Engineer: The target is an antitoxin from Actinomycetota.
Target sequence: MNEKLDAISDQLRTISDDLADIAIEALREAIDDKEFSGKRPEVERRVTRARRAVDKAAGILNESPGPSSP
Starting nanobody, numbered sequentially: QVQLQESGGGLVQPGGSLRLSCAASGSDSTADAMGWYRQVPGKERELVATIDSRGRTYFADSARGRFTISRGNAKNTVYLQMNNLKPEDTAVYYCWSVFDDPDNEYTWGQGTQVTVSS

A model of the two together, with the target as the first chain:
């Protein structure tokens, strides 16, 4: 069972890295825009929130080895 | 309301180093990202470096290998260590931060001048 959880944790980490890359690119495009508004791009905000949720899920798999599964 | 306090700018010779500091106050939460952009008046802004709450970083090509960025999540602080400075690094450097809030606004400071000249 730990091998399946390790595999899922690895997949979540990969997804988190991909989401972080998307968020950074959206930020870079906004800063480089001549009409930079100072507003956070909504796509960047949504992607960052998704990344944080994925990180939380991965963290749970790493810190609760026993009783989290009734 | 989040407020930013920048420090560390100044005049330095080519090849020198500076460390910029910025603290965000007014929020109990950890910033989603913090970082620095710079601008020479009359020219385009350049994102210099960013660091997210997980510690993942980005650097502009012009800064890569010469600058490092770090943050203290507990105090919402960000630091930019700038080494081997060149005249092309002369600009006003602005700290920025973003929190997960309903207005989706970046918060940025007033800027600190960095001048690299012999």
């Amino acid at each position: 069972m730990n091998e399946k959880l390790d595999a899922i944790s690895d997949q979540l980490r990969t997804i988190s890295d991909d989401l972080a890359d998307i968020a950074i690119e959206a930020l870079r495009e906004a800063i480089d825009d001549k009409e930079f508004s100072g507003k956070r791009p909504e796509v960047e905000r949504r992607v960052t929130r998704a990344r944080r949720a994925v990180d939380k899920a991965a963290g749970i798999l790493n810190e609760s080895p026993g009783p989290s599964s009734p | 309301q989040v407020q930013l306090q920048e420090s560390g700018g100044g005049l330095v010779q080519p090849g020198g180093s500076l460390r910029l500091s910025c603290a965000a106050s007014g929020s109990d939460s950890t910033a989603d990202a913090m970082g620095w952009y710079r601008q020479v008046p009359g020219k385009e802004r350049e994102l210099v470096a960013t660091i997210d709450s997980r510690g993942r970083t980005y650097f502009a090509d012009s800064a890569r290998g010469r600058f490092t960025i770090s943050r203290g999540n507990a105090k919402n602080t960000v630091y930019l260590q700038m080494n081997n400075l060149k005249p092309e690094d002369t600009a006003v450097y602005y700290c920025w931060s973003v929190f997960d809030d309903p207005d989706n606004e970046y918060t940025w400071g007033q800027g600190t001048q960095v001048t690299v000249s012999s």
Everything discussed here, structures and outcomes alike, is the output of a structure prediction model and has not been tested at the bench. The first candidate carries Val98Ile, in CDR3. What does the valine do, and what happens?

Analyst: The binder's Val98 packs against the target's Arg40. With isoleucine there, predicted binding is essentially unchanged, so the starting design remains the incumbent. Ile98 keeps Arg40 and adds the target's Leu27. One extra carbon on an already greasy side chain is a small change, which may be why little moves.

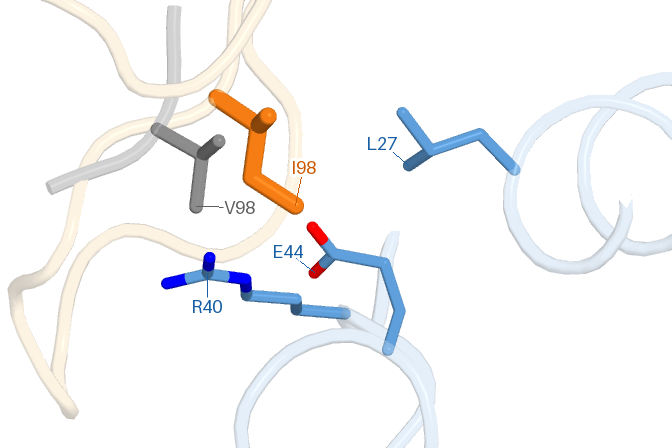
Val98Ile, with the old side chain in gray, the new one in orange and the target's Leu27, Arg40 and Glu44 in blue. The close-ups each come from a single predicted structure, whose polar contacts are dashed; the text counts only contacts that most of the models share.

Engineer: Next is Tyr106Asn, also in CDR3. What does the tyrosine touch?

Analyst: A good deal: it packs on the target's Leu27, Gly38, Lys39, Arg40 and Pro41, and its backbone hydrogen-bonds with the backbone of Gly38. Even so, the model sees no clear difference between this candidate and the incumbent, which stays. Asn106 has no steady contact with the target, and the binder's Leu47 lets go of Leu27. The lost contacts would suggest a penalty, so they don't explain the result.

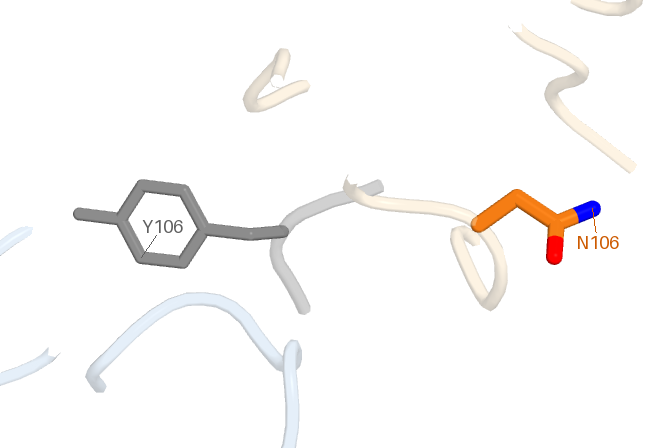
Tyr106Asn, with the old binder laid onto the new pose; no target residue is close enough to be drawn.

Engineer: And Asn104Ala, two positions earlier in the same loop?

Analyst: Asn104 packs on the target's Arg45 and hydrogen-bonds to it. Removing that side chain leaves predicted binding about level, and the incumbent holds. Ala104 instead pairs backbone to backbone with Arg40, while the binder's Arg56 gains packing on Asp17. Those new contacts may offset the lost hydrogen bond.

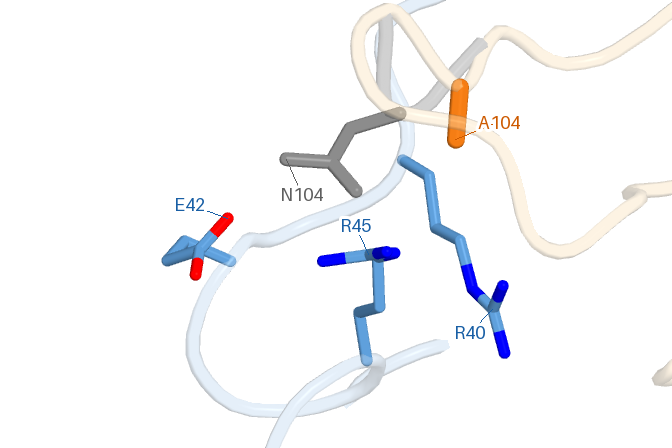
Asn104Ala, with the target's Arg40, Glu42 and Arg45.

Engineer: The next candidate has two mutations, Asp100Leu and Tyr106Arg. What is being replaced?

Analyst: In the incumbent, Asp100 forms a salt bridge with the target's Arg45, and Tyr106 has the broad packing already described. The double mutant is less likely to bind, by the model, and is dropped. Neither new side chain is placed with confidence, so there are no new contacts to read. Losing an acid beside Arg45 and putting a positive charge near Lys39 and Arg40 could both hurt, but the pair cannot be separated.

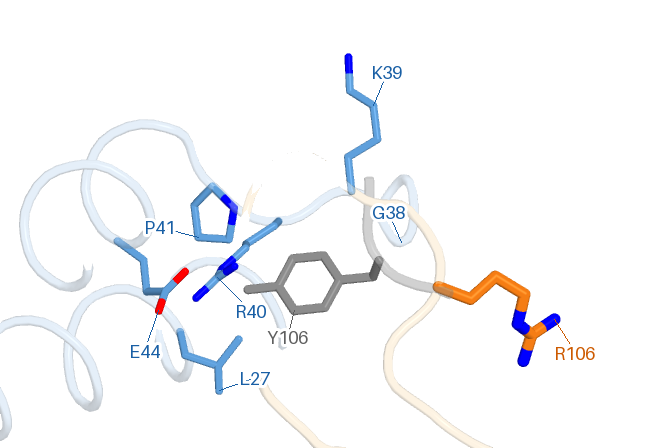
Tyr106Arg, from the double mutant, with the target's Leu27, Gly38, Lys39, Arg40, Pro41 and Glu44.

Engineer: Tyr106Phe, then. That removes only a hydroxyl from the residue that packs along Leu27 and Gly38 to Pro41.

Analyst: This one is a predicted gain, and it becomes the incumbent. Phe106 packs on the target's Leu27, Ile31, Phe36, Lys39 and Arg40, though the backbone bond with Gly38 is no longer listed. The binder's Trp96 also picks up Ile31, and Arg56 picks up Asp17. A likely reason is that a purely nonpolar ring suits Leu27, Ile31 and Phe36 better than one bearing a hydroxyl.

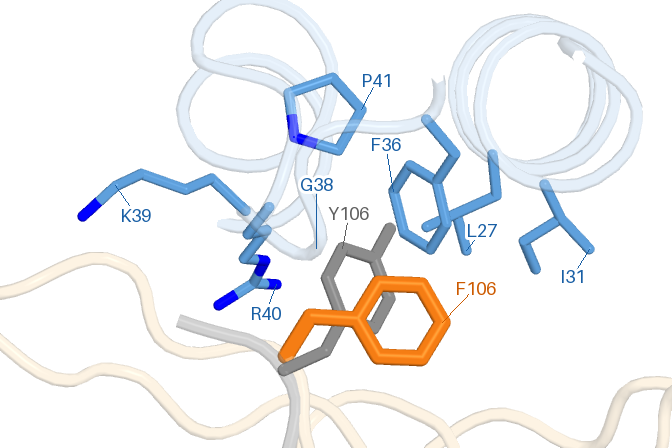
Tyr106Phe, with the target's Leu27, Ile31, Phe36, Gly38, Lys39, Arg40 and Pro41.

Engineer: Now Asp32Glu in CDR1 together with Arg56Asn in CDR2. What do those two hold?

Analyst: Both are charged anchors. Asp32 bridges to the target's Arg40 and Arg52 and packs on Arg40 and Thr48. Arg56 bridges to Asp17 and Asp21. With both changed, predicted binding is weaker, and the incumbent stays. Glu32 still finds partners, in Arg51 and Arg52, but loses Arg40; Asn56 makes no steady contact. An uncharged Asn cannot replace Arg's salt bridges, which probably contributes, though no candidate tests either mutation alone.

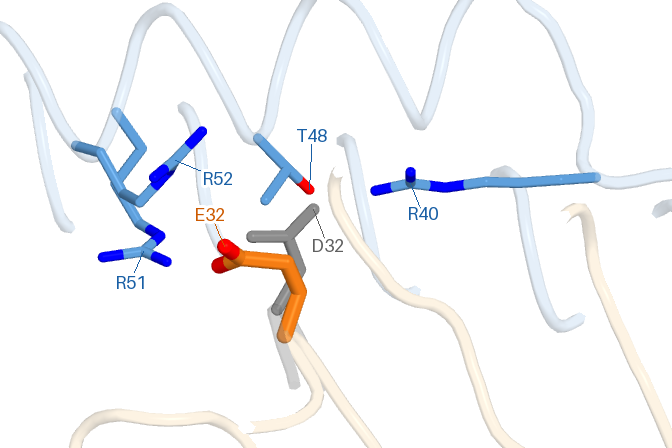
Asp32Glu, from the double mutant, with the target's Arg40, Thr48, Arg51 and Arg52.

Engineer: Glu105Arg reverses a charge in CDR3, right beside Phe106. What is the glutamate doing?

Analyst: Very little; it only grazes the target's Arg40. Replacing it makes the candidate more likely to bind, by the model, so Arg105 is carried forward. Its side chain hydrogen-bonds to the backbone of Ser37 and packs on Gly38. Phe106 gains Ala30, while Asn104 loses its contacts with Arg45. The improvement plausibly comes from a long polar side chain finding work where the shorter acid had almost none.

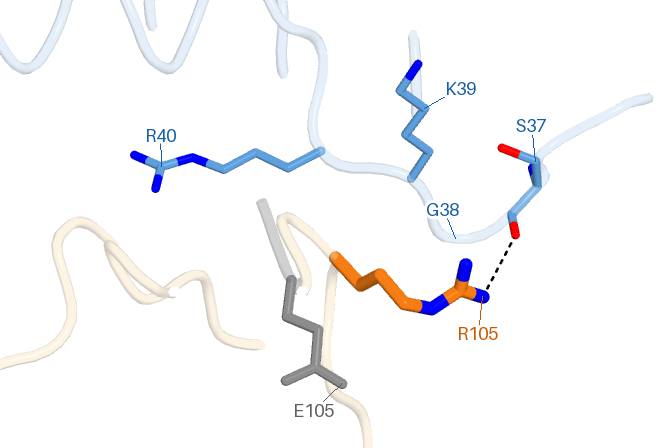
Glu105Arg, with the target's Ser37, Gly38, Lys39 and Arg40.

Engineer: In CDR2, Tyr58Trp enlarges an aromatic residue. What does Tyr58 rest on?

Analyst: The target's Ile24 and Arg28. The tryptophan brings a predicted loss, and the incumbent is kept. Yet Trp58 packs on the same two residues, so the contacts don't account for the drop.

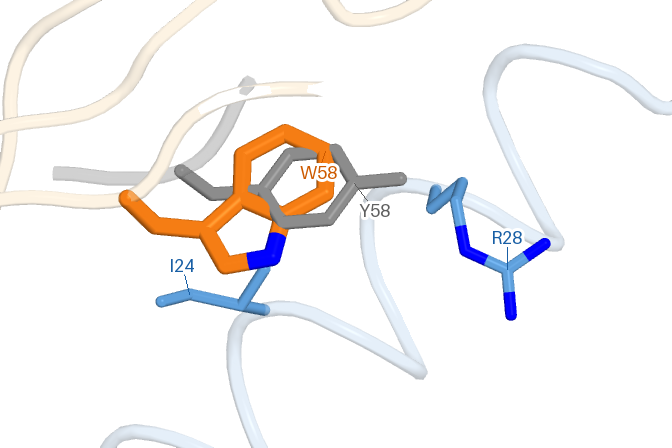
Tyr58Trp, with the target's Ile24 and Arg28.

Engineer: Two aspartates become threonines next: Asp52Thr in CDR2 and Asp103Thr in CDR3. Do those acids matter?

Analyst: By this stage Asp52 only brushes the target's Ala20 and Arg51, and Asp103 has no steady contact. The pair gives another predicted gain and becomes the incumbent. Thr52 now packs on Ile24, as do Thr50 and Arg56, and Asp100 reaches Arg52; Thr103 still touches nothing steadily. Thr52's methyl group may suit Ile24 better than a charged acid does, but the gain belongs to the pair, since neither mutation is tried alone.

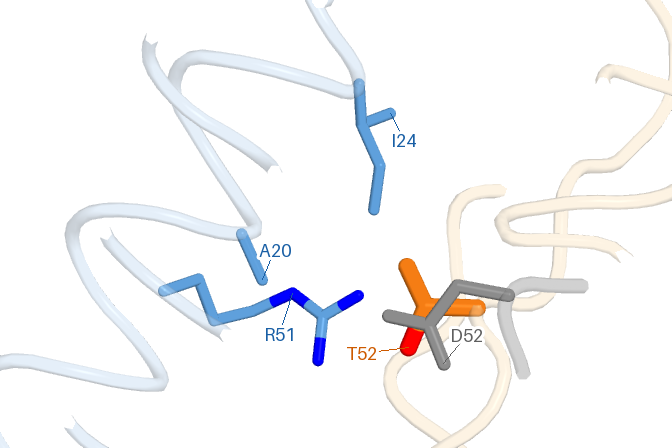
Asp52Thr, from the double mutant, with the target's Ala20, Ile24 and Arg51.

Engineer: Arg54Gly, still in CDR2, strips off a whole side chain. What goes with it?

Analyst: On paper, a lot: salt bridges to the target's Asp17 and Asp55 and a hydrogen bond to Ser16. But Arg54 also sits near two like charges, Arg13 and Arg51. The glycine version is predicted to bind more strongly, and it replaces the incumbent. Gly54 barely meets Arg51, while Asn104 regains its hydrogen bond to Arg45. Relief from the neighboring positive charges may outweigh the lost bridges, though the contact list alone would not have forecast this.

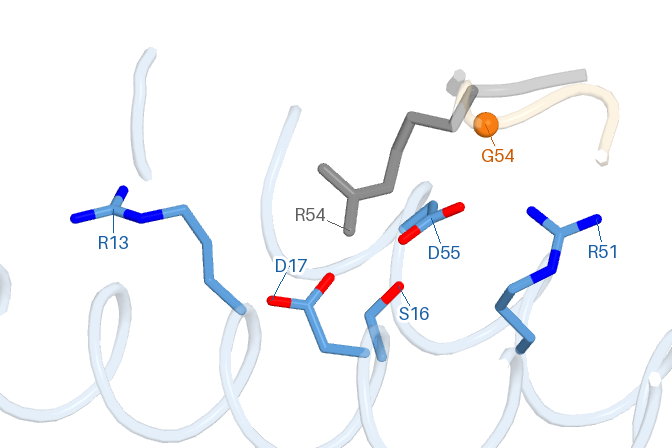
Arg54Gly, with the target's Arg13, Ser16, Asp17, Arg51 and Asp55.

Engineer: Back to position 106, with Phe106Gln. What does the phenylalanine touch now?

Analyst: Its packing has widened to the target's Leu27, Ala30, Ile31, Phe36, Gly38, Lys39, Arg40 and Pro41, and its backbone pairs with that of Gly38. Glutamine weakens predicted binding, so Phe106 stays. Gln106 keeps the Gly38 pairing and hydrogen-bonds to the backbone of Lys39, but packs only on Gly38. One polar contact probably cannot repay the lost nonpolar packing.

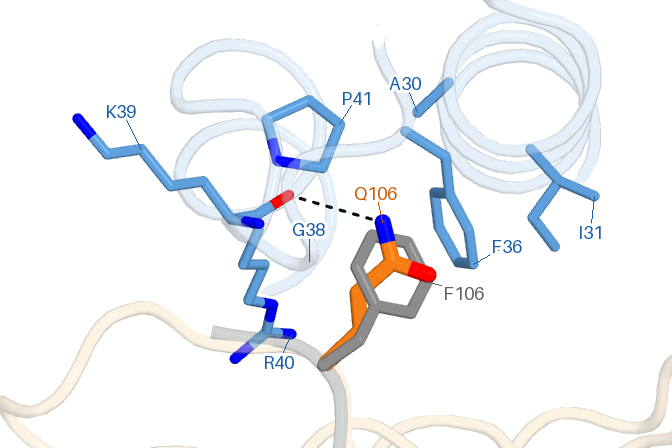
Phe106Gln, with the target's Ala30, Ile31, Phe36, Gly38, Lys39, Arg40 and Pro41.

Engineer: What about Phe106Asn, the shorter amide, given that asparagine has already been tried here in place of tyrosine?

Analyst: It gives up the same broad packing, and this time the predicted loss is large. The incumbent stands. Asn106 packs on Gly38 and hydrogen-bonds to the backbone of Lys39, with little else. A small polar side chain likely leaves the target's nonpolar patch uncovered. The earlier swap from tyrosine changed nothing clear, so the cost seems to depend on the rest of the design.

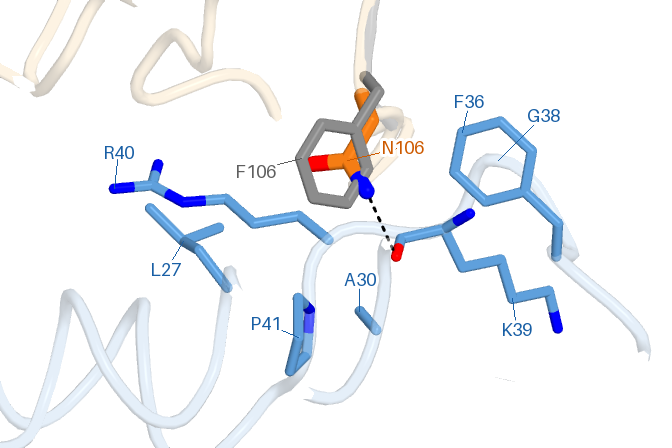
Phe106Asn, with the target's Leu27, Ala30, Phe36, Gly38, Lys39, Arg40 and Pro41.

Engineer: Val98Ile returns, now in the improved background. Has the valine's role changed?

Analyst: Slightly: it now packs on both Leu27 and Arg40 of the target. The outcome is again too close to separate from the incumbent, which is retained. Ile98 is listed against Arg40 only. Both side chains are nonpolar and similar in size, which fits two flat results.

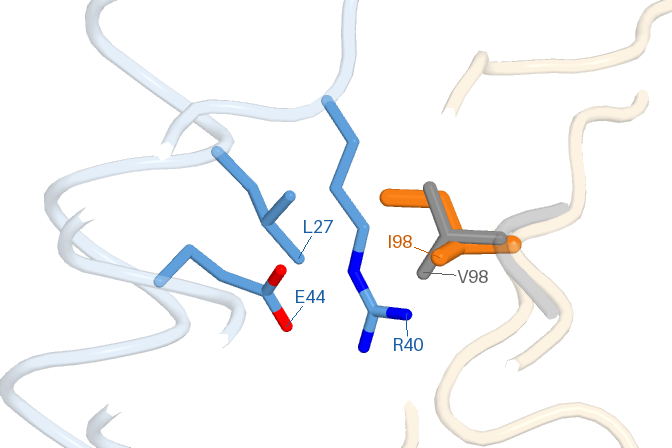
Val98Ile in the later background, with the target's Leu27, Arg40 and Glu44.

Engineer: Tyr58Phe takes a hydroxyl off the residue resting on Ile24 and Arg28. Does the model notice?

Analyst: Hardly; predicted binding stays level, and the incumbent is unchanged. Phe58 packs on the same two target residues, which suggests that the ring matters here more than the hydroxyl.

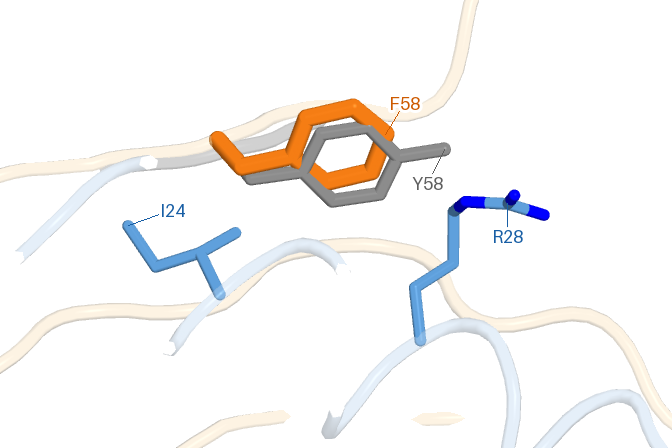
Tyr58Phe, with the target's Ile24 and Arg28.

Engineer: Another pair: Arg56His in CDR2 and Val98Arg in CDR3. What is at stake?

Analyst: Arg56 bridges to the target's Asp17 and Asp21 and packs on Asp17, Ala20 and Ile24; Val98 packs on Leu27 and Arg40. Changing both makes the candidate far less likely to bind, by the model, and it is set aside. His56 keeps a hydrogen bond to Asp17 but no salt bridge. Arg98 bridges to the target's Glu44, yet lies close to the like charge of Arg40. Weaker charge pairing at 56 and repulsion at 98 are both plausible causes, and they cannot be told apart.

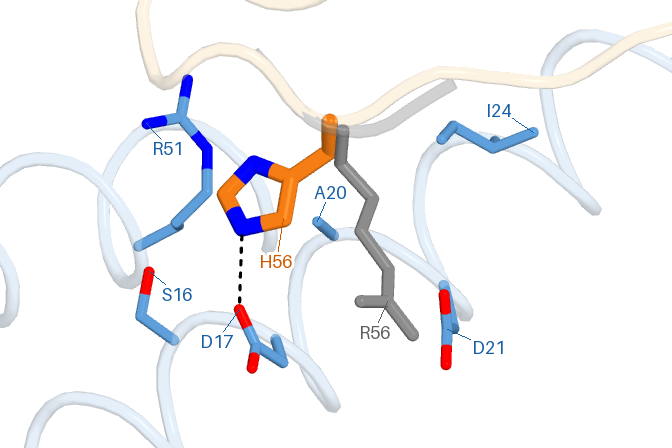
Arg56His, from the double mutant, with the target's Ser16, Asp17, Ala20, Asp21, Ile24 and Arg51.

Engineer: Tyr58Trp comes round again in this background. Same contacts at stake?

Analyst: Yes, the target's Ile24 and Arg28. This time there is no clear change, and the incumbent remains. Trp58 packs on both, although the binder's Leu47 loses a backbone hydrogen bond to Asp32 of the target. Why the earlier attempt fared worse is not visible in the contacts.

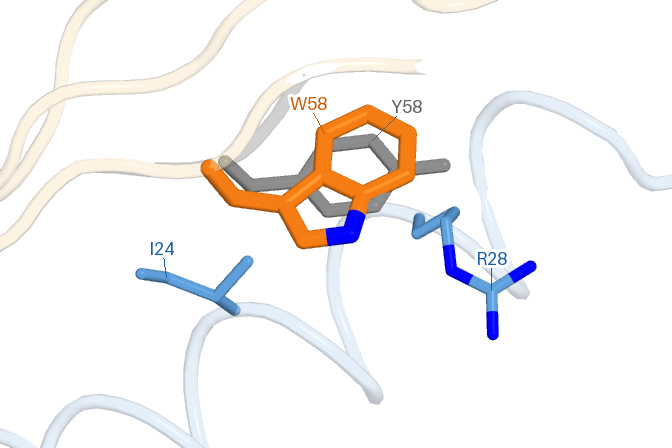
Tyr58Trp in the later background, with the target's Ile24 and Arg28.

Engineer: Phe106Ser puts a very small polar residue in the broad contact site. What follows?

Analyst: A large predicted loss, so the phenylalanine is kept. Ser106 retains the backbone pairing with Gly38 and hydrogen-bonds to the backbone of Arg40, but its packing shrinks to Gly38 alone. Leu47 also loses its grip on Ile31. Serine is probably too small and too polar to cover what the ring covered.

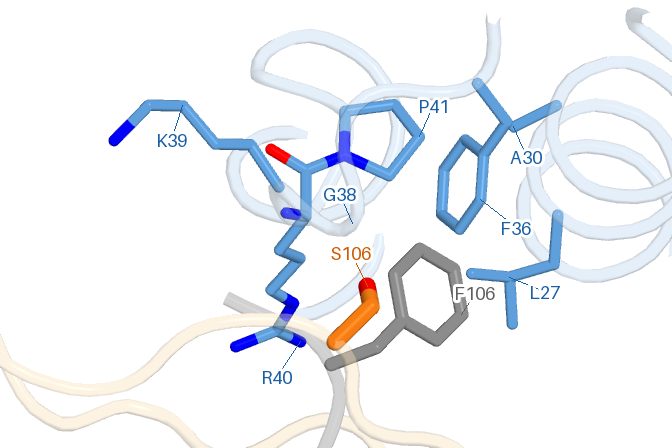
Phe106Ser, with the target's Leu27, Ala30, Phe36, Gly38, Lys39, Arg40 and Pro41.

Engineer: Then Phe99Tyr with Phe106Arg, both in CDR3. What does Phe99 contribute?

Analyst: A hydrogen bond from its backbone to the target's Arg40, alongside Phe106's wide packing. Together the mutations cause a steep drop in predicted binding, and the incumbent survives. Tyr99 keeps its backbone bond. Arg106 packs on Phe36 and hydrogen-bonds to the backbone of Ser37, but most of the nonpolar packing is gone. Charge in place of an aromatic ring is the likelier culprit, though the pair was not split.

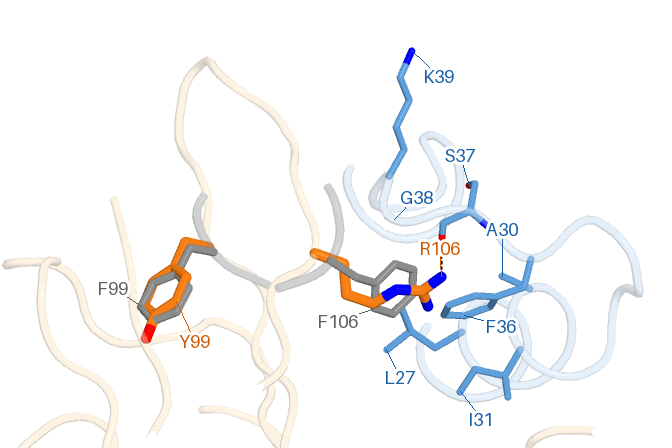
Phe106Arg and Phe99Tyr, with the target's Leu27, Ala30, Ile31, Phe36, Ser37, Gly38 and Lys39.

Engineer: Phe106Trp keeps the site aromatic but makes it larger. Does that work?

Analyst: Predicted binding is weaker, and Phe106 stays. Trp106 still packs on Leu27, Ala30, Ile31, Phe36, Lys39, Arg40 and Pro41, but both contacts with Gly38 disappear. Elsewhere, the binder's Glu44 loses Lys34 and Arg56 loses Ile24. The larger ring system may fit less comfortably.

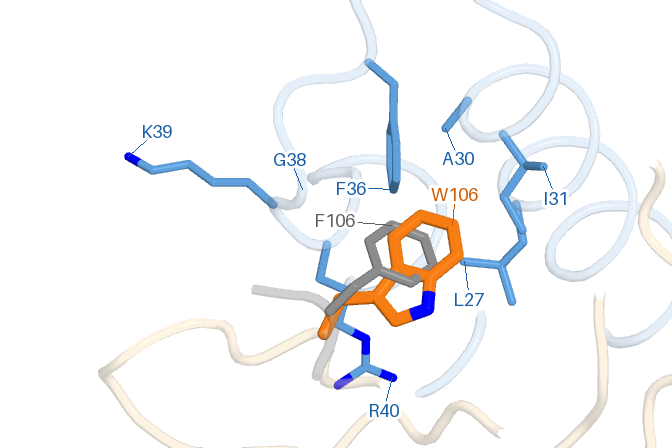
Phe106Trp, with the target's Leu27, Ala30, Ile31, Phe36, Gly38, Lys39 and Arg40.

Engineer: Which design ends up on top?

Analyst: The incumbent carrying Tyr106Phe, Glu105Arg, Asp52Thr, Asp103Thr and Arg54Gly, a large predicted gain over the start.
Final design: QVQLQESGGGLVQPGGSLRLSCAASGSDSTADAMGWYRQVPGKERELVATITSGGRTYFADSARGRFTISRGNAKNTVYLQMNNLKPEDTAVYYCWSVFDDPTNRFTWGQGTQVTVSS

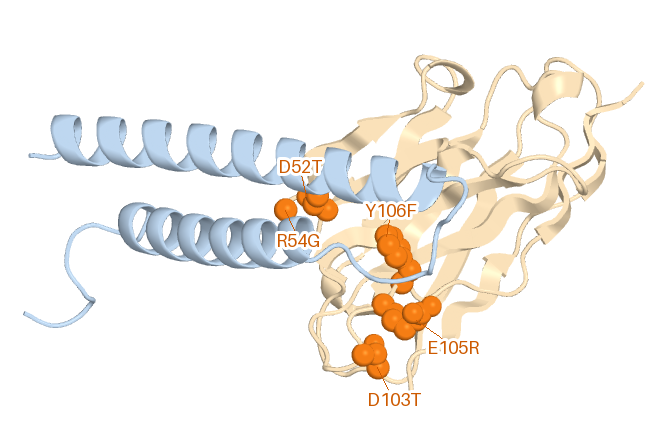
The whole final complex, with the target in pale blue, the binder in pale orange and the side chains that differ from the start as orange spheres.

Engineer: So what does this target want from a binder?

Analyst: The predictions favor a nonpolar aromatic at 106, set against Leu27, Ala30, Ile31 and Phe36. Phenylalanine does best; tryptophan costs something, and polar replacements cost more once the rest of the design is in place. Arginine there fared badly twice, each time with a partner mutation. Next door, Arg105 earns its place through the backbone of Ser37.

Around that center, charges should match. Asp32 and Asp100 face target arginines, and Arg56 faces Asp17 and Asp21. Keeping them looks prudent, although their replacements were tested only in pairs. Position 98 accepts valine or isoleucine; arginine there appeared only in a poor double mutant. Position 58 tolerates tyrosine or phenylalanine, with tryptophan less dependable. Thr52 and Thr103 are favored as a pair, and Gly54 over an arginine crowded by Arg13 and Arg51.

What to avoid, then, is polar or charged side chains on the nonpolar patch, and positive charge beside the target's arginines, even where a salt bridge seems to justify it.